# A nanobody against a DUF4189 domain-containing protein from Martelella

The surface that the nanobody covers on this Martelella DUF4189 domain-containing protein consists of several strands, an adjoining helix and nearby loops. All structures and effects on binding described here are computed estimates, and none has been tested by experiment.

Target sequence: MMKATLAALMMVLSASVASAADDWNALAIDDDTMTVGMAVDQPSKEAAEALAKSECLKEGAKGCGTVVSREGGCLALSRNASGSSLGYGMEDTIQETVAEALKQCADGGKYEGCTVHSNMCASN

Starting nanobody: QVQLQESGGGSVQAGGSLRLSCVASGSFRKINFMDWYRQAPGKQRELVAGISSDGSPEYGDFVKGRFTISRDNAKNTVYLQMDSLKPEDTAVYYCAAFGLLPGGGMRKYWGHGTQVTVSS

Here is the predicted structure of the unmutated complex.
């Protein structure tokens, strides 16, 4: 007697349990206004991107068309006080993530006074 | 279900001082930074000062050492000490916070504003 029917049921149950890793992070940026929405600890890429875009639009931005996401790791945002530059990082550690956000904000030294304004890591 | 409430606005003579406060309340999971903006009639809203959760401040160029931002994380409150006030500082001052809610969404939230009027 073969056990093929038990394997099908266990696959369905395993898929439900595997979705418990809520570690997708995303951000959405409106390039015209530099408005940002973010999402952390989401169950899928699609959920994270949709929530990040929704948060960006809730601030009144119209586009929010620059959308990036990753599984795990950290997010960071950097800006300068004049509002002329915005940078983001999405790396494995908070240190790498902050460094990337600051580097992107500074843009090779074109913009001064960049500081980190937000950082979050997936809590998995 | 979050709120930012400003207080401490009012009228003063040029050269005087005011201290603004803003309390963030409700279901914030985390508040990464808090800002003060201002908007005078017919002008664009502009950043006055911002402060991160670790206490690192930044200031708009026009502040020139006259204002000091500070933060009490235990009370979710940000302060703006405004000294040597000028008529040009007359504006509505708005508190803002970039905050995370329990559902995982994060964005900027705004208070309703408080009027500051500086007479010559």
């Amino acid at each position: 007697m073969m056990k093929a029917t038990l394997a099908a049921l266990m696959m369905v149950l395993s898929a439900s349990v595997a979705s418990a890793a809520d570690d997708w992070n995303a951000l959405a940026i409106d390039d015209d206004t530099m408005t940002v929405g973010m999402a952390v600890d989401q169950p899928s890429k699609e959920a994270a991107e949709a929530l990040a875009k929704s948060e960006c639009l809730k601030e009144g931005a119209k586009g929010c068309g620059t959308v990036v996401s990753r599984e795990g790791g950290c997010l960071a945002l950097s800006r300068n006080a004049s509002g002329s530059s915005l940078g983001y990082g999405m790396e494995d550690t908070i240190q790498e993530t902050v460094a990337e956000a600051l580097k992107q904000c500074a843009d090779g030294g074109k913009y001064e006074g960049c500081t980190v304004h937000s950082n979050m890591c997936a809590s998995n | 279900q979050v709120q930012l409430q400003e207080s401490g606005g009012g009228s003063v003579q040029a050269g005087g001082s005011l201290r603004l406060s803003c309390v963030a309340s409700g279901s914030f999971r985390k508040i990464n930074f808090m800002d003060w903006y201002r908007q005078a009639p017919g002008k664009q809203r502009e950043l006055v000062a911002g402060i991160s959760s670790d206490g690192s401040p930044e200031y708009g160029d026009f502040v020139k050492g006259r204002f000091t931002i500070s933060r009490d994380n235990a009370k979710n409150t940000v302060y703006l000490q405004m000294d040597s006030l000028k008529p040009e500082d007359t504006a509505v001052y708005y508190c803002a916070a970039f905050g995370l809610l329990p559902g995982g969404g994060m964005r900027k939230y705004w208070g309703h504003g408080t009027q500051v009027t500086v007479s010559s």

Numbering is sequential along each chain, with no antibody scheme applied. Every replacement is in the binder, and each variant is compared with the template, the best design up to that point.

## The strand surface and its margins

With phenylalanine in place of Asn32 in CDR1 and asparagine in place of Gly103 in CDR3, the modelled interface improves. Asn32 packs on the target's Ser118, while the larger ring also reaches Asn119. Position 103 keeps its backbone hydrogen bond to the target's Gln42. Broader packing may explain the gain, although neither replacement is isolated. This variant becomes the template.

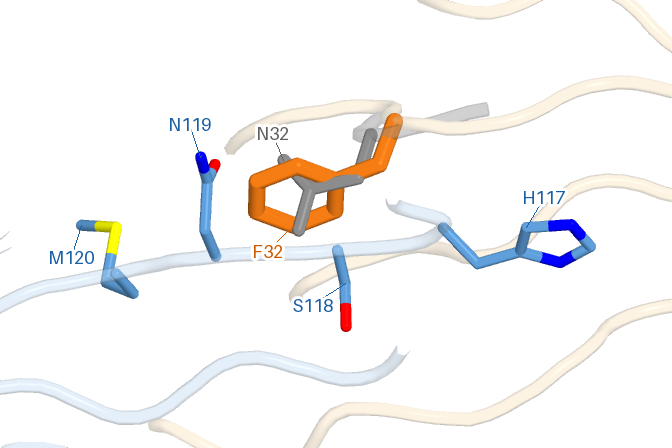
Phenylalanine in place of Asn32 near target residues His117 to Met120, with the old side chain gray, the new one orange and the target's residues blue. These views use one predicted model apiece and draw its polar contacts as dashes; some don't hold up in repeat predictions, and the text doesn't count them.

Leucine in place of Phe32, isoleucine in place of Phe33, threonine in place of Asn103 and alanine in place of Gly105 make the modelled interface deteriorate sharply. No reliable pose emerges. The rings that lay against the target's His117, Ser118 and Asn119 are gone, but the responsible replacement cannot be identified.

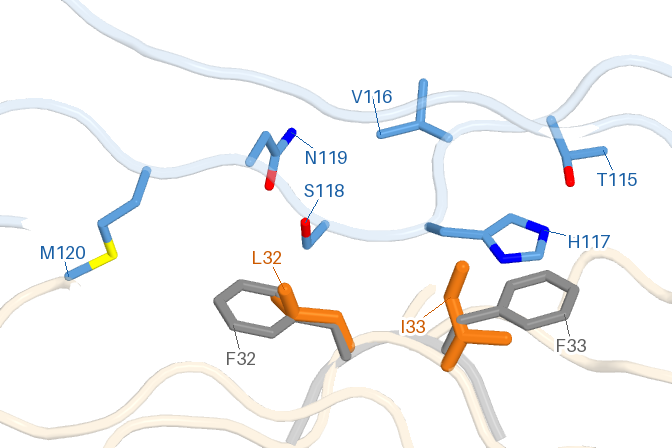
Leu32 and Ile33, laid onto the template's pose, beside target residues Thr115 to Met120.

Glutamine in place of Leu100 with serine in place of Gly105 causes a large deterioration in the model. Gln100 still packs on the target's Met120, and Ser105 presses on Leu51 and Glu55 of the target helix, which glycine only grazed. Polar groups may sit poorly against methionine and leucine. Binder Arg29 also loses its salt bridge to the target's Asp41.

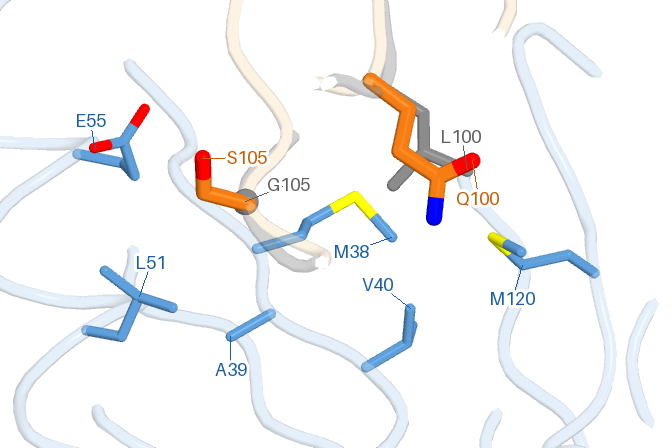
Ser105 and Gln100 with the target's Met38, Val40, Leu51, Glu55 and Met120.

When tryptophan stands in place of Phe33, arginine in place of Ser52, serine in place of Asn103 and asparagine in place of Gly105, the modelled interface deteriorates severely. The binder has no dependable placement. Larger side chains near the target's His117, Val116 and helix could cause crowding, though this is conjecture.

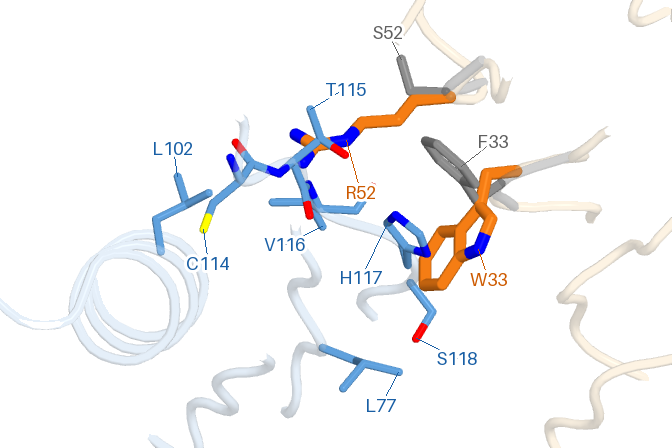
Trp33 and Arg52, superimposed on the template's pose, near the target's Leu77 and Cys114 to Ser118.

Histidine in place of Asn103 leaves the modelled interface about the same. The hydrogen bond to the target's Gln42 uses the backbone and survives the exchange. The Arg29 salt bridge is lost while binder Glu58 forms one with the target's Arg79, and the template retains asparagine.

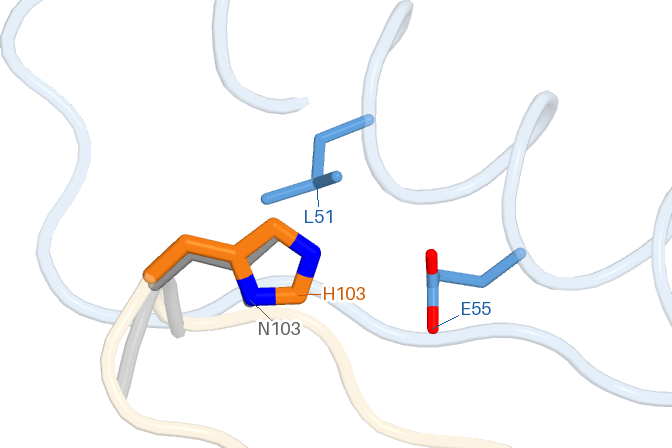
Histidine in place of Asn103, with the target's Leu51 and Glu55.

## CDR3 between strand and helix

Leucine in place of Gly105 makes the modelled interface deteriorate greatly, leaving no credible pose. Glycine lies just within reach of the target's Met38, Leu51 and Glu55. This single replacement suggests that the gap between strand and helix is too narrow for a bulky side chain.

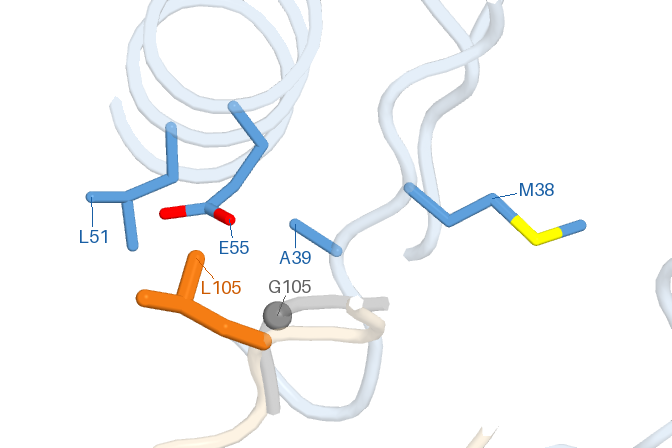
Leucine in place of Gly105 among the target's Met38, Ala39, Leu51 and Glu55.

With tryptophan in place of Phe32 and tyrosine in place of Arg107, the modelled interface deteriorates markedly. The pose becomes uncertain. Arg107 lies along the target's Glu55, Lys58 and Glu59 and forms a salt bridge with Glu55, which neutral tyrosine cannot reproduce. Tryptophan's bulk may also contribute.

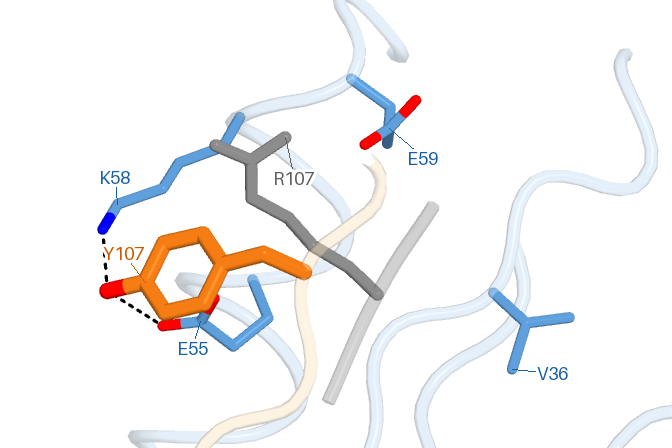
Tyrosine in place of Arg107 near the target's Val36, Glu55, Lys58 and Glu59.

Threonine in place of Phe32 and phenylalanine in place of Leu100 bring a steep deterioration in the model. Thr32 trades packing on the target's Ser118 and Asn119 for a hydrogen bond to Ser118, while Phe100 touches the target's Val40 as well as Met120. These new contacts may not repay the loss of the ring at 32, but the two effects cannot be separated.

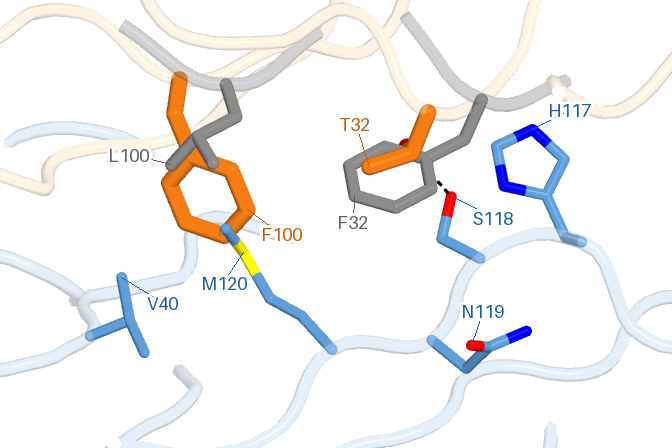
Thr32 and Phe100 with the target's Val40 and His117 to Met120.

Given asparagine in place of Phe32, valine in place of Glu58, tyrosine in place of Gly104 and lysine in place of Gly105, the modelled interface deteriorates heavily. No pose can be trusted. Valine cannot make Glu58's hydrogen bond to the target's Thr115, and large side chains may disturb the CDR3 segment where Gly104 bonds to the backbone of the target's Val40.

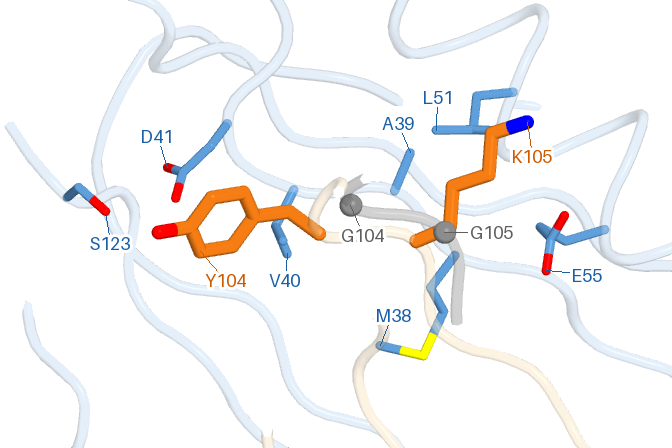
Tyr104 and Lys105, laid onto the template's pose, near the target's Met38 to Asp41, Leu51 and Glu55.

Alanine in place of Met106 improves the modelled interface. It gives up packing on the target's Val40 but keeps both the backbone hydrogen bond and the packing with Met38. Binder Phe32 now reaches Met38 too, while binder Leu47 and Glu58 engage the target's Arg79 through packing and a salt bridge, respectively. The shorter side chain probably lets the surfaces settle together, and this variant becomes the template.

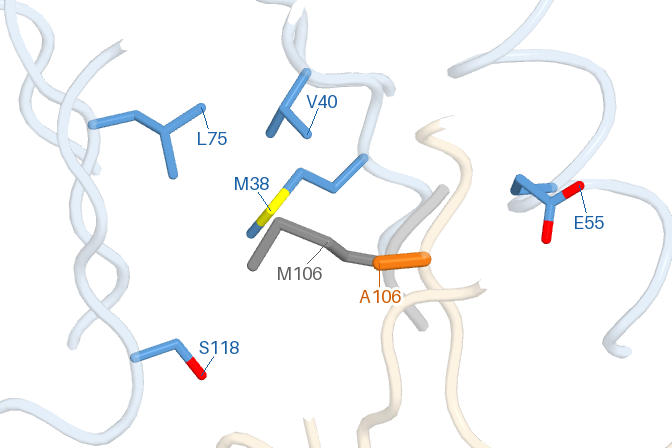
Alanine in place of Met106 with the target's Met38, Val40, Glu55, Leu75 and Ser118.

## The CDR loops along the strands

Leucine in place of Phe33 together with leucine in place of Gly104 makes the modelled interface deteriorate sharply. The model finds no convincing arrangement. Either altered packing on the target's Arg79 and His117 or strain in the backbone pairing with its Val40 could be responsible.

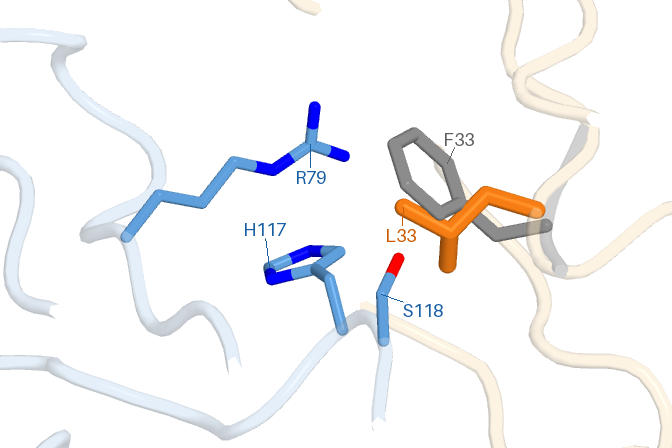
Leu33, placed on the template's pose, beside the target's Arg79, His117 and Ser118.

With methionine in place of Phe33, asparagine in place of Ser52, valine in place of Ser56 and alanine in place of Gly105, the modelled interface improves. Met33 preserves packing on the target's Arg79 and His117. Asn52, unlike serine, hydrogen-bonds to the backbone of the target's Val116, whereas position 56 still makes no lasting contact. Ala105 packs on the target's Leu51 and Glu55, suggesting that a methyl group fits the gap. Binder Phe98 gains packing, although Tyr37 and Glu58 lose hydrogen bonds. No replacement can be credited alone, and all enter the template.

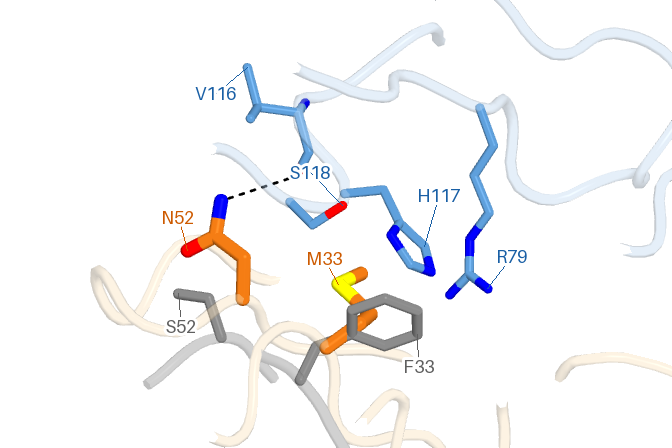
Met33 and Asn52 with the target's Arg79, Val116, His117 and Ser118.

Threonine in place of Arg29, tryptophan in place of Phe32, phenylalanine in place of Leu100 and glutamate in place of Gly104 produce a severe deterioration in the model. The binder's position is unresolved. Threonine cannot form the salt bridge to the target's Asp41, glutamate brings negative charge near that region, and the larger rings may compete for space around the target's Met120.

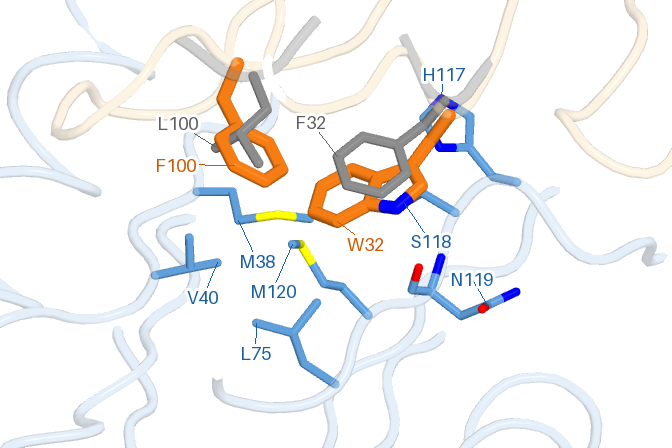
Trp32 and Phe100, laid onto the template's pose, near the target's Met38, Val40 and His117 to Met120.

The modelled interface holds about level with threonine in place of Pro57, methionine in place of Glu58, alanine in place of Gly99 and arginine in place of Lys108. Met58 exchanges a salt bridge and a hydrogen bond for broader packing on the target's Arg79, Asn80, Ala81 and Thr115, which may compensate. Thr57 only brushes the target and Ala99 has no steady contact. Arg108, like lysine, sits near the similarly charged target Arg79. The template is kept.

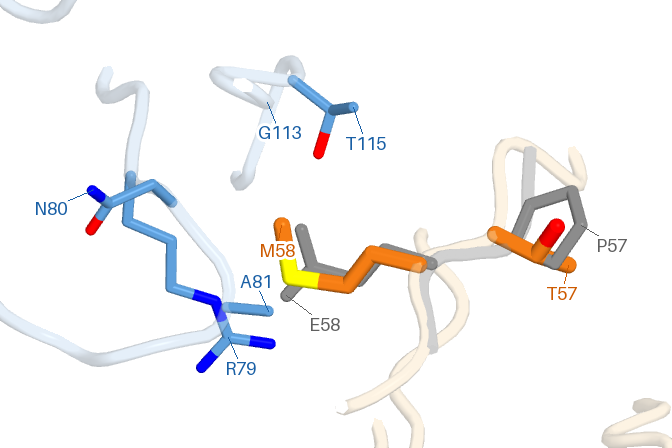
Met58 and Thr57 with the target's Arg79, Asn80, Ala81, Gly113 and Thr115.

Leucine in place of Phe32 makes little difference to the modelled interface. It packs on the target's Met38 and Ser118, although it no longer reaches Met120. An aromatic ring therefore seems dispensable in this template, which nevertheless keeps phenylalanine.

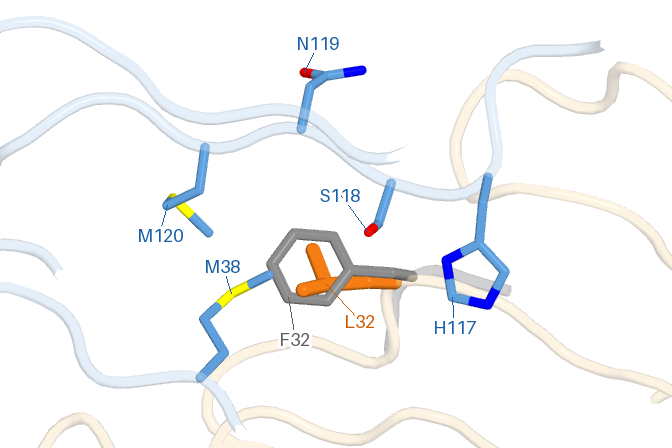
Leucine in place of Phe32 with the target's Met38 and His117 to Met120.

With isoleucine in place of Phe32 and phenylalanine in place of Asn52, the modelled interface deteriorates greatly. Ile32 keeps the target's Ser118 but loses Met38 and Met120, perhaps because it branches close to the backbone. Phe52 packs on the target's His117 but cannot bond to Val116 as asparagine does. Either loss could matter.

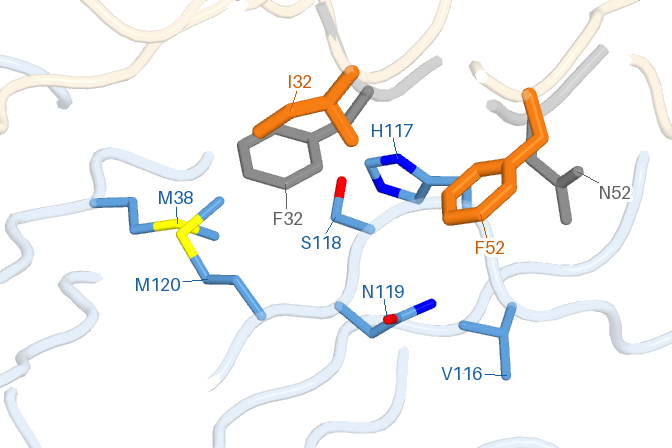
Ile32 and Phe52 with the target's Met38 and Val116 to Met120.

## What the target wants from a binder

The best design carries Phe32, Met33, Asn52, Val56, Asn103, Ala105 and Ala106. Its modelled interface is confidently placed and much improved over the start.

Final nanobody: QVQLQESGGGSVQAGGSLRLSCVASGSFRKIFMMDWYRQAPGKQRELVAGINSDGVPEYGDFVKGRFTISRDNAKNTVYLQMDSLKPEDTAVYYCAAFGLLPNGAARKYWGHGTQVTVSS

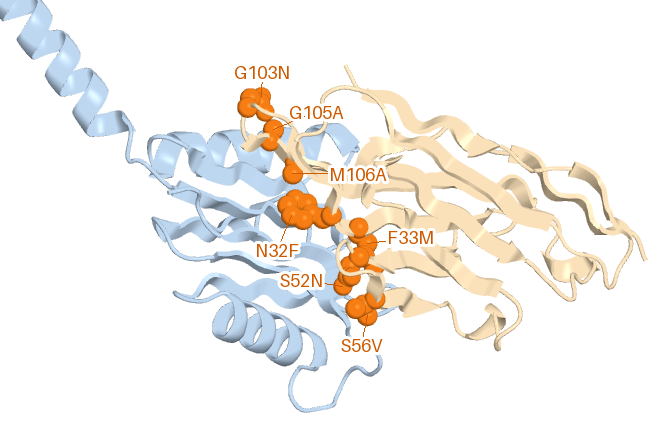
The final complex, with the target pale blue, the binder pale orange and the side chains that differ from the start as orange spheres.

The predictions favor a compact CDR3 whose backbone pairs with the target's Met38 and Val40, using glycine at 104 and alanine at 105 and 106. Around it they favor hydrophobic cover of the target strands: phenylalanine or leucine at 32, methionine or phenylalanine at 33, and the retained Phe98 and Leu100.

In the favored model, binder Arg29 and Arg107 pair with the target's Asp41 and Glu55, binder Asp35 and Glu58 meet its Arg79, and binder Asn52 bonds to the target's backbone. These roles are not tested individually, and positions 58 and 103 appear to allow some variety.

The clearest thing to avoid is bulk at 105. Replacing Gly104 or Leu100, or putting tryptophan, threonine or isoleucine at 32, also accompanies poor predictions, though always alongside other replacements.